# Mutating a minibinder against a cytochrome b5-like domain

The target is a cytochrome b5-like heme/steroid binding domain protein from Metastrongylidae.

Target sequence: MMAREYSLNEIARHCYVHDLWIIFDNKVYDMTAYLDSHPGGKAMLRQAGKDATIAMKLIQMHNIAWRTIEKKLQDHQIGIVER

Starting binder sequence: SREDQIDFAFWSNLDAAIEALELLEEYRRARRRGRRGGRLGRREAKRLIRRVHDRAVAEYRRDSRARGYDPAIVRAAVRQMRRIRDAVLRAADQ

Predicted complex (target, then binder):
């Protein structure tokens, strides 16, 4: 089964507290349910609908807890960015 | 919970890093357009990057204190945020 593909324009529309997507490394994540249960909502809302890849890679290089965060991201992946 | 504290640190760090990177890209775009990215222009860009990022760190510290989060976790996160800030500042010199 092939991953679903989403355009950048479509992804950018998902920028609300109740409908929040983020791009990382060409993957699209629906973080809406995660936002409801975690205190990082304000920072996450600022990144809604945006591509966070470069910044996340910088954090990945310097963050010992990256495996924990990576696992949570994987649980929320809904597809990939179309070419 | 400890998981909540790690999550908050991660997303706060990401937000601060993105703000700093956006300023770096604005500077690089201006430099490419033929503006001299010389001593005054580069120095001003680096000062703005530092100011914006340090403000984000202060906000993270304030919000963590209000939540009663473990100071050791907060200190480690701030060290990480500052390392990332410094990496962005170094990239401005390229």
């Amino acid at each position: 089964m092939m991953a679903r593909e989403y355009s950048l324009n479509e992804i950018a529309r998902h920028c609300y507290v109740h409908d929040l997507w983020i791009i990382f490394d060409n993957k699209v994540y629906d973080m809406t349910a995660y936002l409801d249960s975690h205190p990082g909502g304000k920072a996450m809302l600022r990144q809604a609908g945006k591509d966070a890849t470069i910044a996340m890679k910088l954090i990945q290089m310097h963050n010992i807890a990256w495996r924990t965060i990576e696992k949570k991201l994987q649980d929320h992946q809904i597809g990939i960015v179309e070419r | 919970s400890r998981e909540d504290q790690i999550d908050f640190a991660f997303w706060s760090n990401l937000d601060a890093a993105i703000e700093a990177l956006e300023l770096l890209e604005e500077y690089r775009r201006a430099r490419r357009r033929g503006r001299r990215g010389g001593r005054l222009g580069r120095r001003e860009a680096k000062r703005l990057i530092r100011r914006v990022h340090d403000r984000a760190v202060a906000e993270y510290r304030r919000d963590s204190r209000a939540r009663g989060y473990d100071p050791a976790i907060v200190r480690a996160a701030v060290r990480q945020m500052r390392r990332i800030r410094d990496a962005v500042l170094r990239a401005a010199d390229q």

All structures and changes in binding described here are computed predictions, not measurements.

1. When I18Q is introduced into the starting binder, predicted binding is essentially unchanged. On the binder's first helix, I18 rests against the target's Q47 and A55. Glutamine keeps Q47 but lets go of A55, while the binder's R67 picks up a hydrogen bond to the backbone of target P39. Isoleucine seems to offer little advantage here, and the starting design stays the best so far.

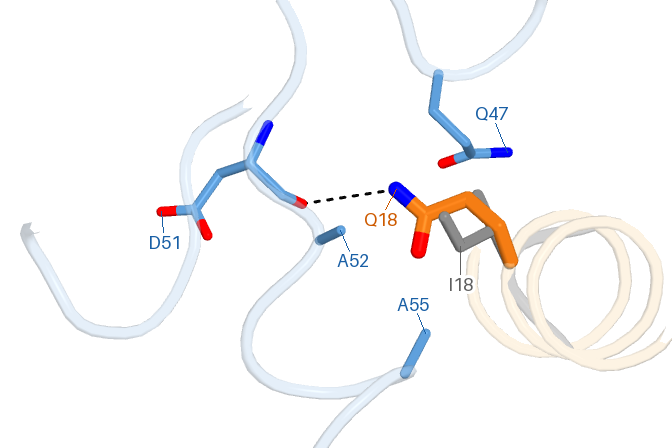
I18Q near target Q47, D51, A52 and A55, with the old side chain in gray, the new one in orange and the target's residues in blue. Here and below, any dashes link polar atoms that lie close in one sampled model; the description keeps to bonds found in a majority of the models.

2. With D7E and A87T, the prediction is for improved binding. Glutamate keeps the aspartate's hydrogen bonds to target Y34 and H38 and its salt bridge to K72, and the longer side chain now lies against Y34, I69 and K72 instead of H38. On the third helix, A87 has no lasting contact, whereas threonine meets target L58 and hydrogen-bonds to H62. Either mutation could be responsible, and both are carried forward.

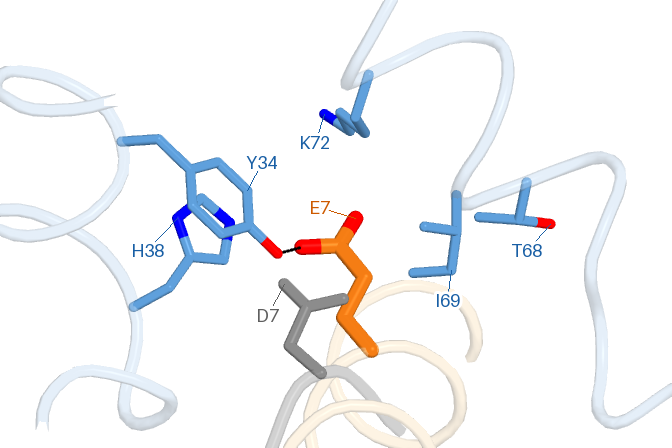
D7E with target Y34, H38, T68, I69 and K72.

3. The F10Y, D15F variant loses predicted affinity relative to the best design so far. The binder's F10 sits among target M56, I59, W66 and I69, and tyrosine keeps all but M56. Phenylalanine at 15 adds M44 to the existing contact with A43 but gives up the aspartate's salt bridge to target R46. The lost charge or the added bulk could be the cost, though this pair cannot separate the two positions.

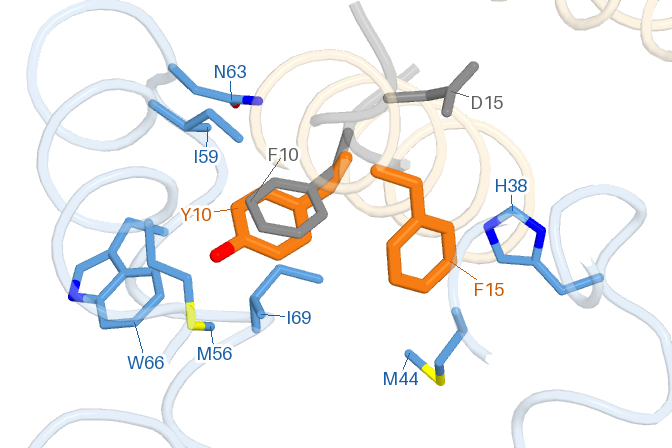
F10Y and D15F, with target H38, M44, M56, I59, N63, W66 and I69.

4. Modelled against the target, the I6V, F10Y variant shows no real change in affinity. Valine touches target A65 just as isoleucine does, and this time Y10 retains all of the phenylalanine's hydrophobic partners. The extra hydroxyl appears tolerable, which makes D15F the likelier problem in trial 3, although F10Y is not tested alone. Neither mutation is kept.

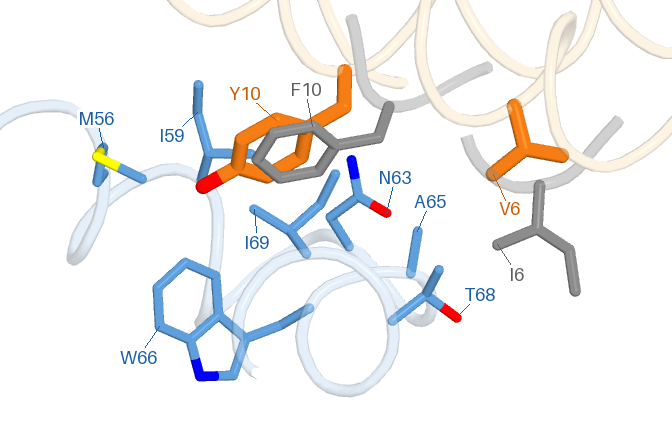
F10Y and I6V, with target M56, I59, N63, A65, W66, T68 and I69.

5. The predicted affinity with A9L about equals that of the best design so far. Neither alanine nor leucine at this first-helix position holds a contact with the target, so the added hydrophobic surface presumably has nothing to bury against. The hydrogen bond from binder T87 to target H62 drops out without evident cost, and A9 stays.

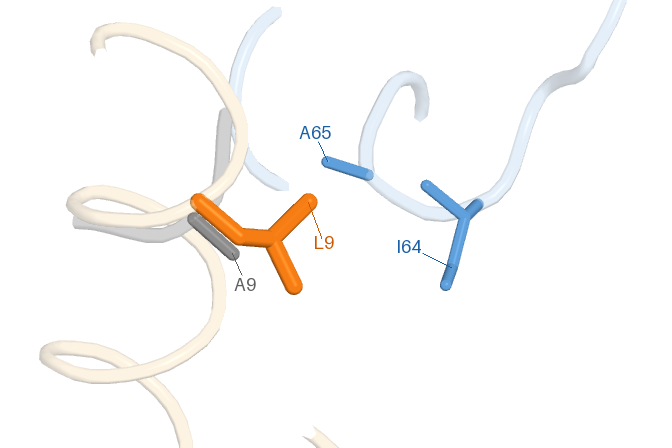
A9L with target I64 and A65.

6. S12N does essentially nothing to predicted binding. The binder's S12 has no persistent partner on the target, and asparagine only grazes A43. This looks like the edge of the interface, where one small polar residue serves as well as another, and serine is retained.

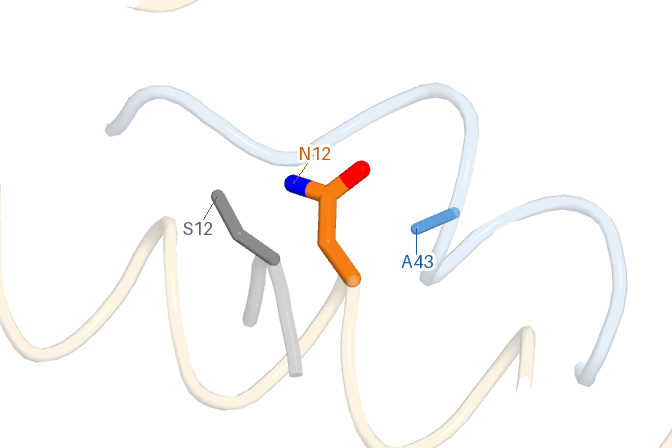
S12N with target A43.

7. When I6G and E19L go into the best design so far, predicted binding stays about the same. Glycine gives up the contact with target A65, and leucine still leans on target R46 but cannot form the glutamate's salt bridge. Both interactions seem dispensable, unless a hydrogen bond regained between binder Q80 and the backbone of target H62 compensates. The pair is not adopted.

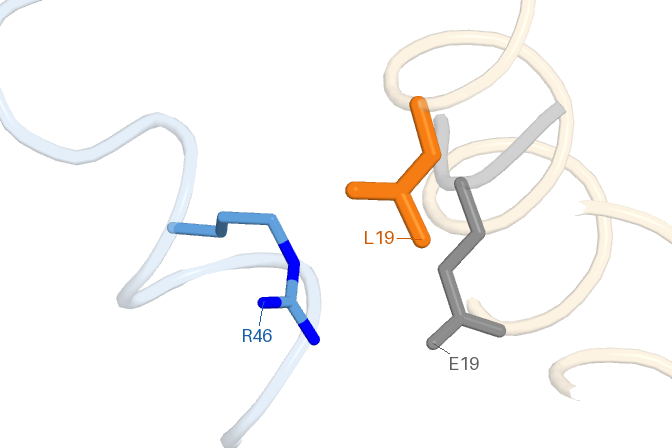
E19L with target R46.

8. For F10V with D15A, the prediction is a large improvement in binding. Valine keeps only I69 of the target residues around F10, and alanine trades the salt bridge to R46 for contact with M44, still touching A43. Between them, the binder's W11 gains the target's M31, L35 and I69. My inference is that smaller neighbours let the tryptophan settle further into a hydrophobic pocket, which would also fit the poor showing with a bulky F15. Neither mutation can be credited alone, and both are carried forward.

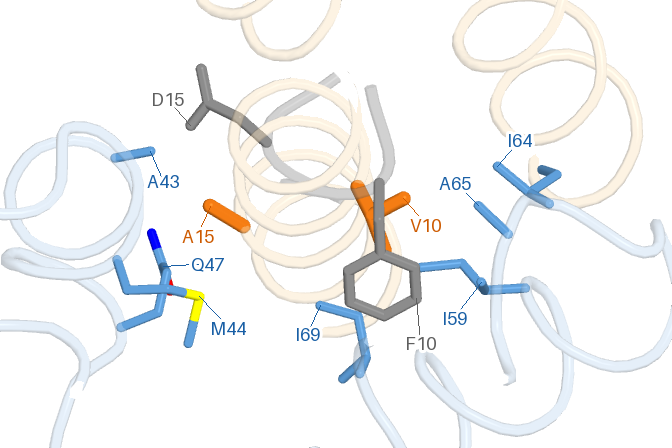
F10V and D15A, with target A43, M44, Q47, I59, I64, A65 and I69.

9. The Y69M, I84E variant suffers a large loss of predicted affinity. Y69, in a binder loop, only brushes target P39, and methionine makes no lasting contact. I84, on the third helix, lies against target L58, H62 and I64, while glutamate lies against L58, I59 and H62. Placing a carboxylate on this largely hydrophobic patch is the more plausible cost, since it must shed water with no clear charge partner, but a contribution from Y69M cannot be excluded. Both are dropped.

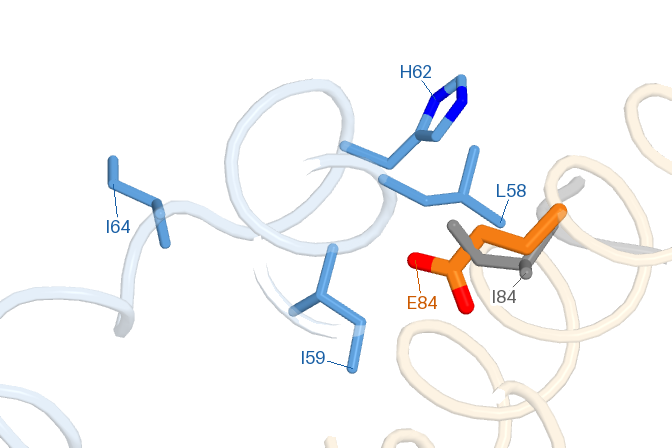
I84E with target L58, I59, H62 and I64.

10. The I18A variant, modelled against the target, shows a gain in affinity. Isoleucine here touches target Q47 and A52, and alanine touches only Q47. Farther along the same helix, the binder's E3 and E7 both form salt bridges to target K72. Removing bulk may let the helix seat more favorably, consistent with the similarly sized glutamine bringing no gain in trial 1. I18A joins the best design so far.

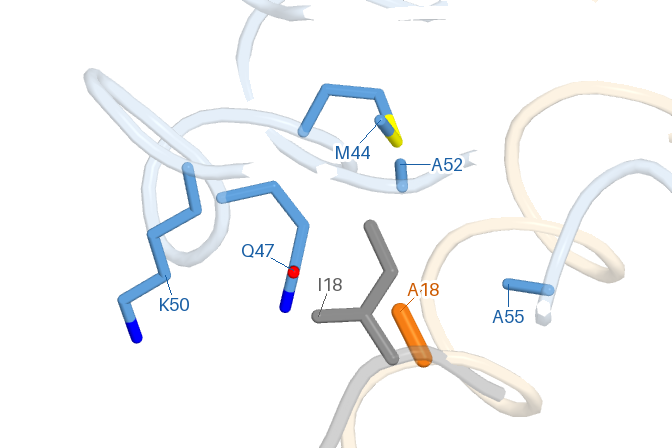
I18A with target M44, Q47, K50, A52 and A55.

11. With R83Q, predicted affinity is about level with the best design so far. Arginine and glutamine at this third-helix position both just skim target H62. The positive charge apparently matters little here, and R83 remains.

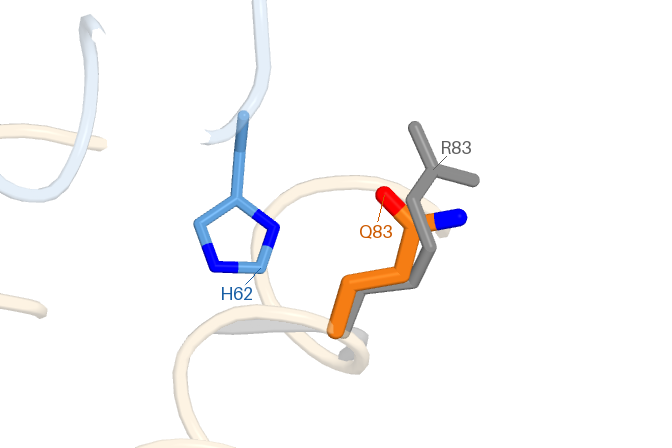
R83Q with target H62.

12. Together, L14S and Q80E sharply reduce predicted binding. The binder's L14 is by now surrounded by target F24, M44, A55, M56, I59 and W66. Serine replaces all of that with a hydrogen bond to Q47, and binder W11 loses target F24 and G40. On the third helix, glutamate at 80 touches target I64 as glutamine does. The emptied hydrophobic pocket is the likelier explanation, though the new charge may add to it, and neither mutation is kept.

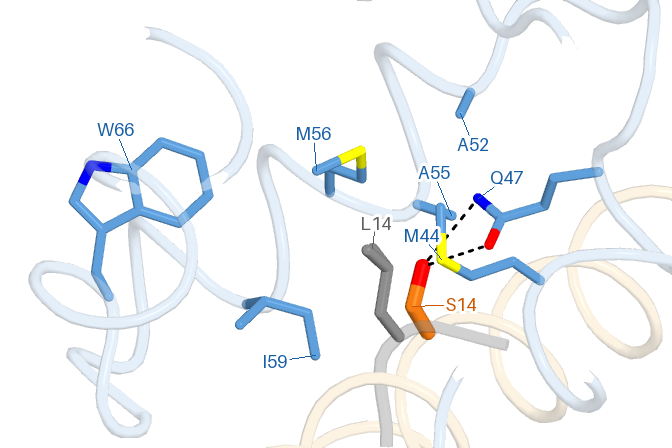
L14S with target M44, Q47, A52, A55, M56, I59 and W66.

13. When W11Q and I84L are introduced, predicted binding is greatly weakened. The tryptophan fills a pocket lined by target F24, M31, Y34, L35, G40, M44, I69 and L73, and hydrogen-bonds to Y34. Glutamine preserves the bond and the contact with Y34 but loses the rest. Leucine at 84 keeps target L58, I59 and H62 and adds I64, so suspicion falls on W11Q. The hydrogen bond seems a poor substitute for burying the whole ring, and the pair is discarded.

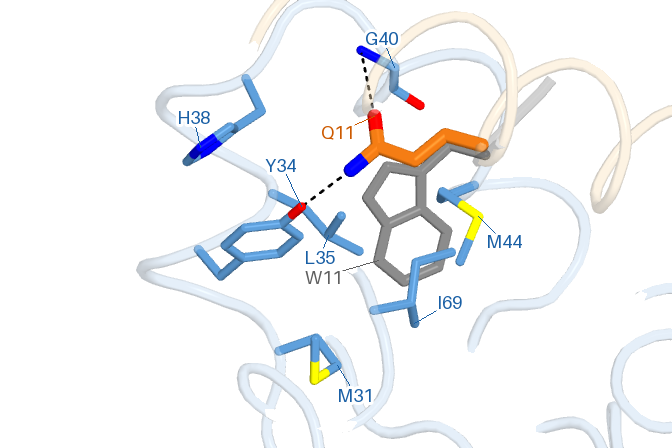
W11Q with target M31, Y34, L35, H38, G40, M44 and I69.

14. For L14A with A17S, the prediction is much weaker binding. Alanine at 14 hardly reaches target M44, A55, M56 and I59 and loses F24 and W66, while serine at 17 keeps the contact with A55. The binder's salt bridges to target K72 also disappear. Read alongside trial 12, this suggests that position 14 needs volume as well as nonpolar character, although both trials carry a second mutation. L14 and A17 stay.

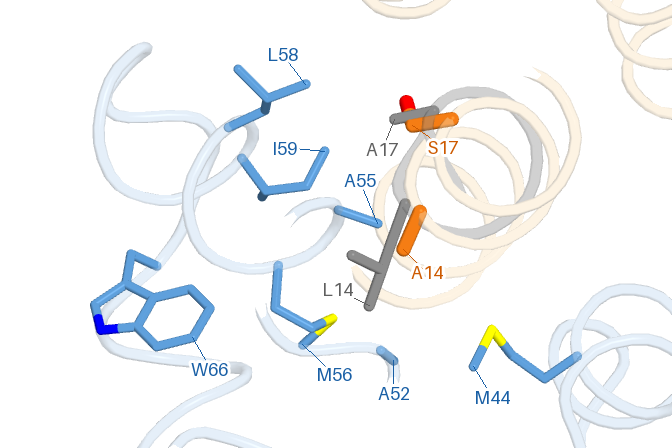
L14A and A17S, with target M44, A52, A55, M56, L58, I59 and W66.

15. The E22H, T87V variant loses predicted affinity. Histidine exchanges the first-helix salt bridge between E22 and target K50 for a hydrogen bond to Q47. Valine, shaped like threonine but lacking its hydroxyl, cannot hydrogen-bond to target H62 and sits only loosely by it and L58. That bond lapses harmlessly in trials 5 and 7, so I lean toward the lost salt bridge as the cause, without being able to isolate it. Neither mutation goes forward.

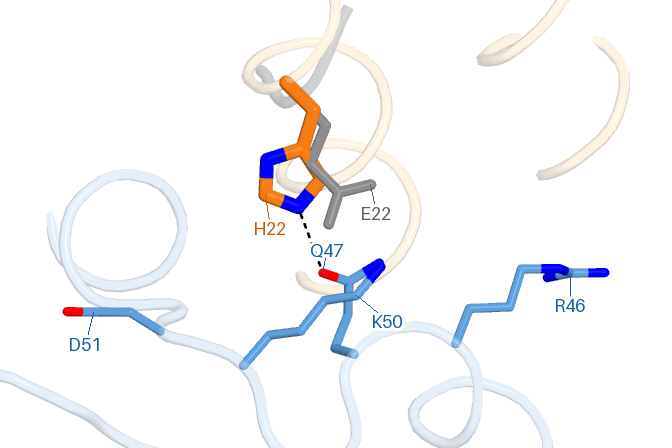
E22H with target R46, Q47, K50 and D51.

16. Modelled against the target, the A18Q variant shows a loss in affinity. Alanine sits against target Q47, whereas glutamine brushes R46, Q47, K50, D51, A52 and A55 without settling on any. Binder L14 loses target M44, and binder E59 loses its salt bridge to R46. As with isoleucine, the larger side chain probably interferes with the seating of the helix, so alanine is retained.

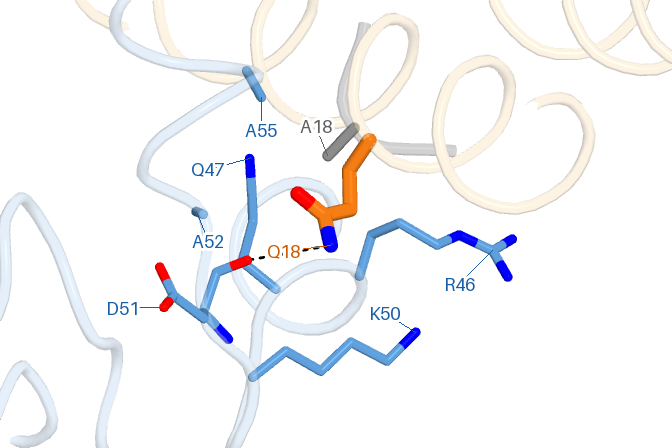
A18Q with target R46, Q47, K50, D51, A52 and A55.

17. The predicted affinity with A18Q and R55S trails that of the best design so far. Glutamine now rests on target Q47, but binder W11 loses target M31 and G40. On the second helix, R55 lies against the like-charged target R46, and serine leaves the interface altogether. Any relief from that repulsion is evidently too small to offset Q18, which is unfavorable by itself. Both are set aside.

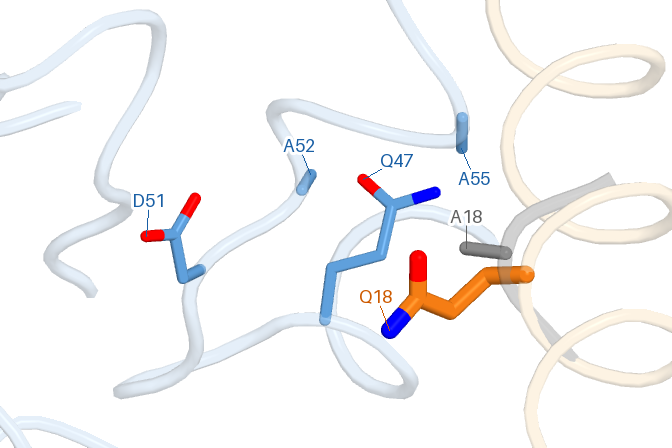
A18Q with target Q47, D51, A52 and A55.

The best design overall is the one from trial 10, carrying D7E, F10V, D15A, I18A and A87T. It is predicted to bind far better than the starting design, and its modelled interface is a confident one.

Final binder sequence: SREDQIEFAVWSNLAAAAEALELLEEYRRARRRGRRGGRLGRREAKRLIRRVHDRAVAEYRRDSRARGYDPAIVRAAVRQMRRIRDTVLRAADQ

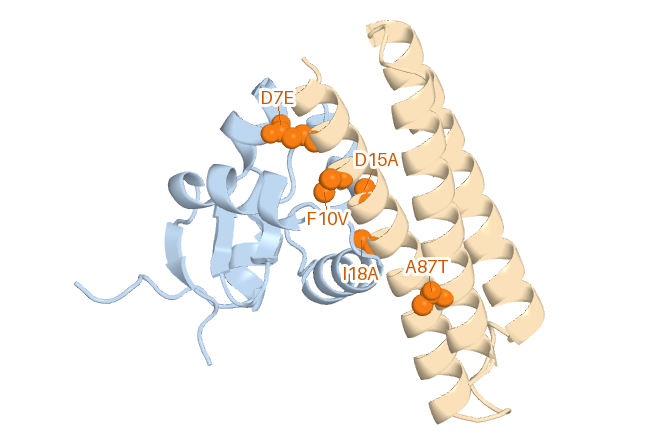
The final complex, with the target in pale blue, the binder in pale orange and the side chains that differ from the start as orange spheres.

The predictions favor a binder whose first helix buries two large hydrophobic side chains: tryptophan at 11, in the target pocket around M31, Y34, L35 and M44, and leucine at 14, against F24, M56, I59 and W66. Around these anchors they favor small residues, with valine at 10 and alanine at 15 as a pair, and alanine at 18, even at the price of some direct contacts. On the third helix, they favor keeping position 84 hydrophobic against target L58 and I59.

At the rim, the favored design places glutamate at 7 by target H38 and K72, glutamate at 22 by K50, and threonine at 87 by H62, though none is tested alone. Binder positions 6, 9, 12, 19 and 83 appear tolerant of the substitutions tried. The changes the predictions argue against are shrinking the anchors or making them polar, adding bulk at 15 or 18, and putting an acid at 84.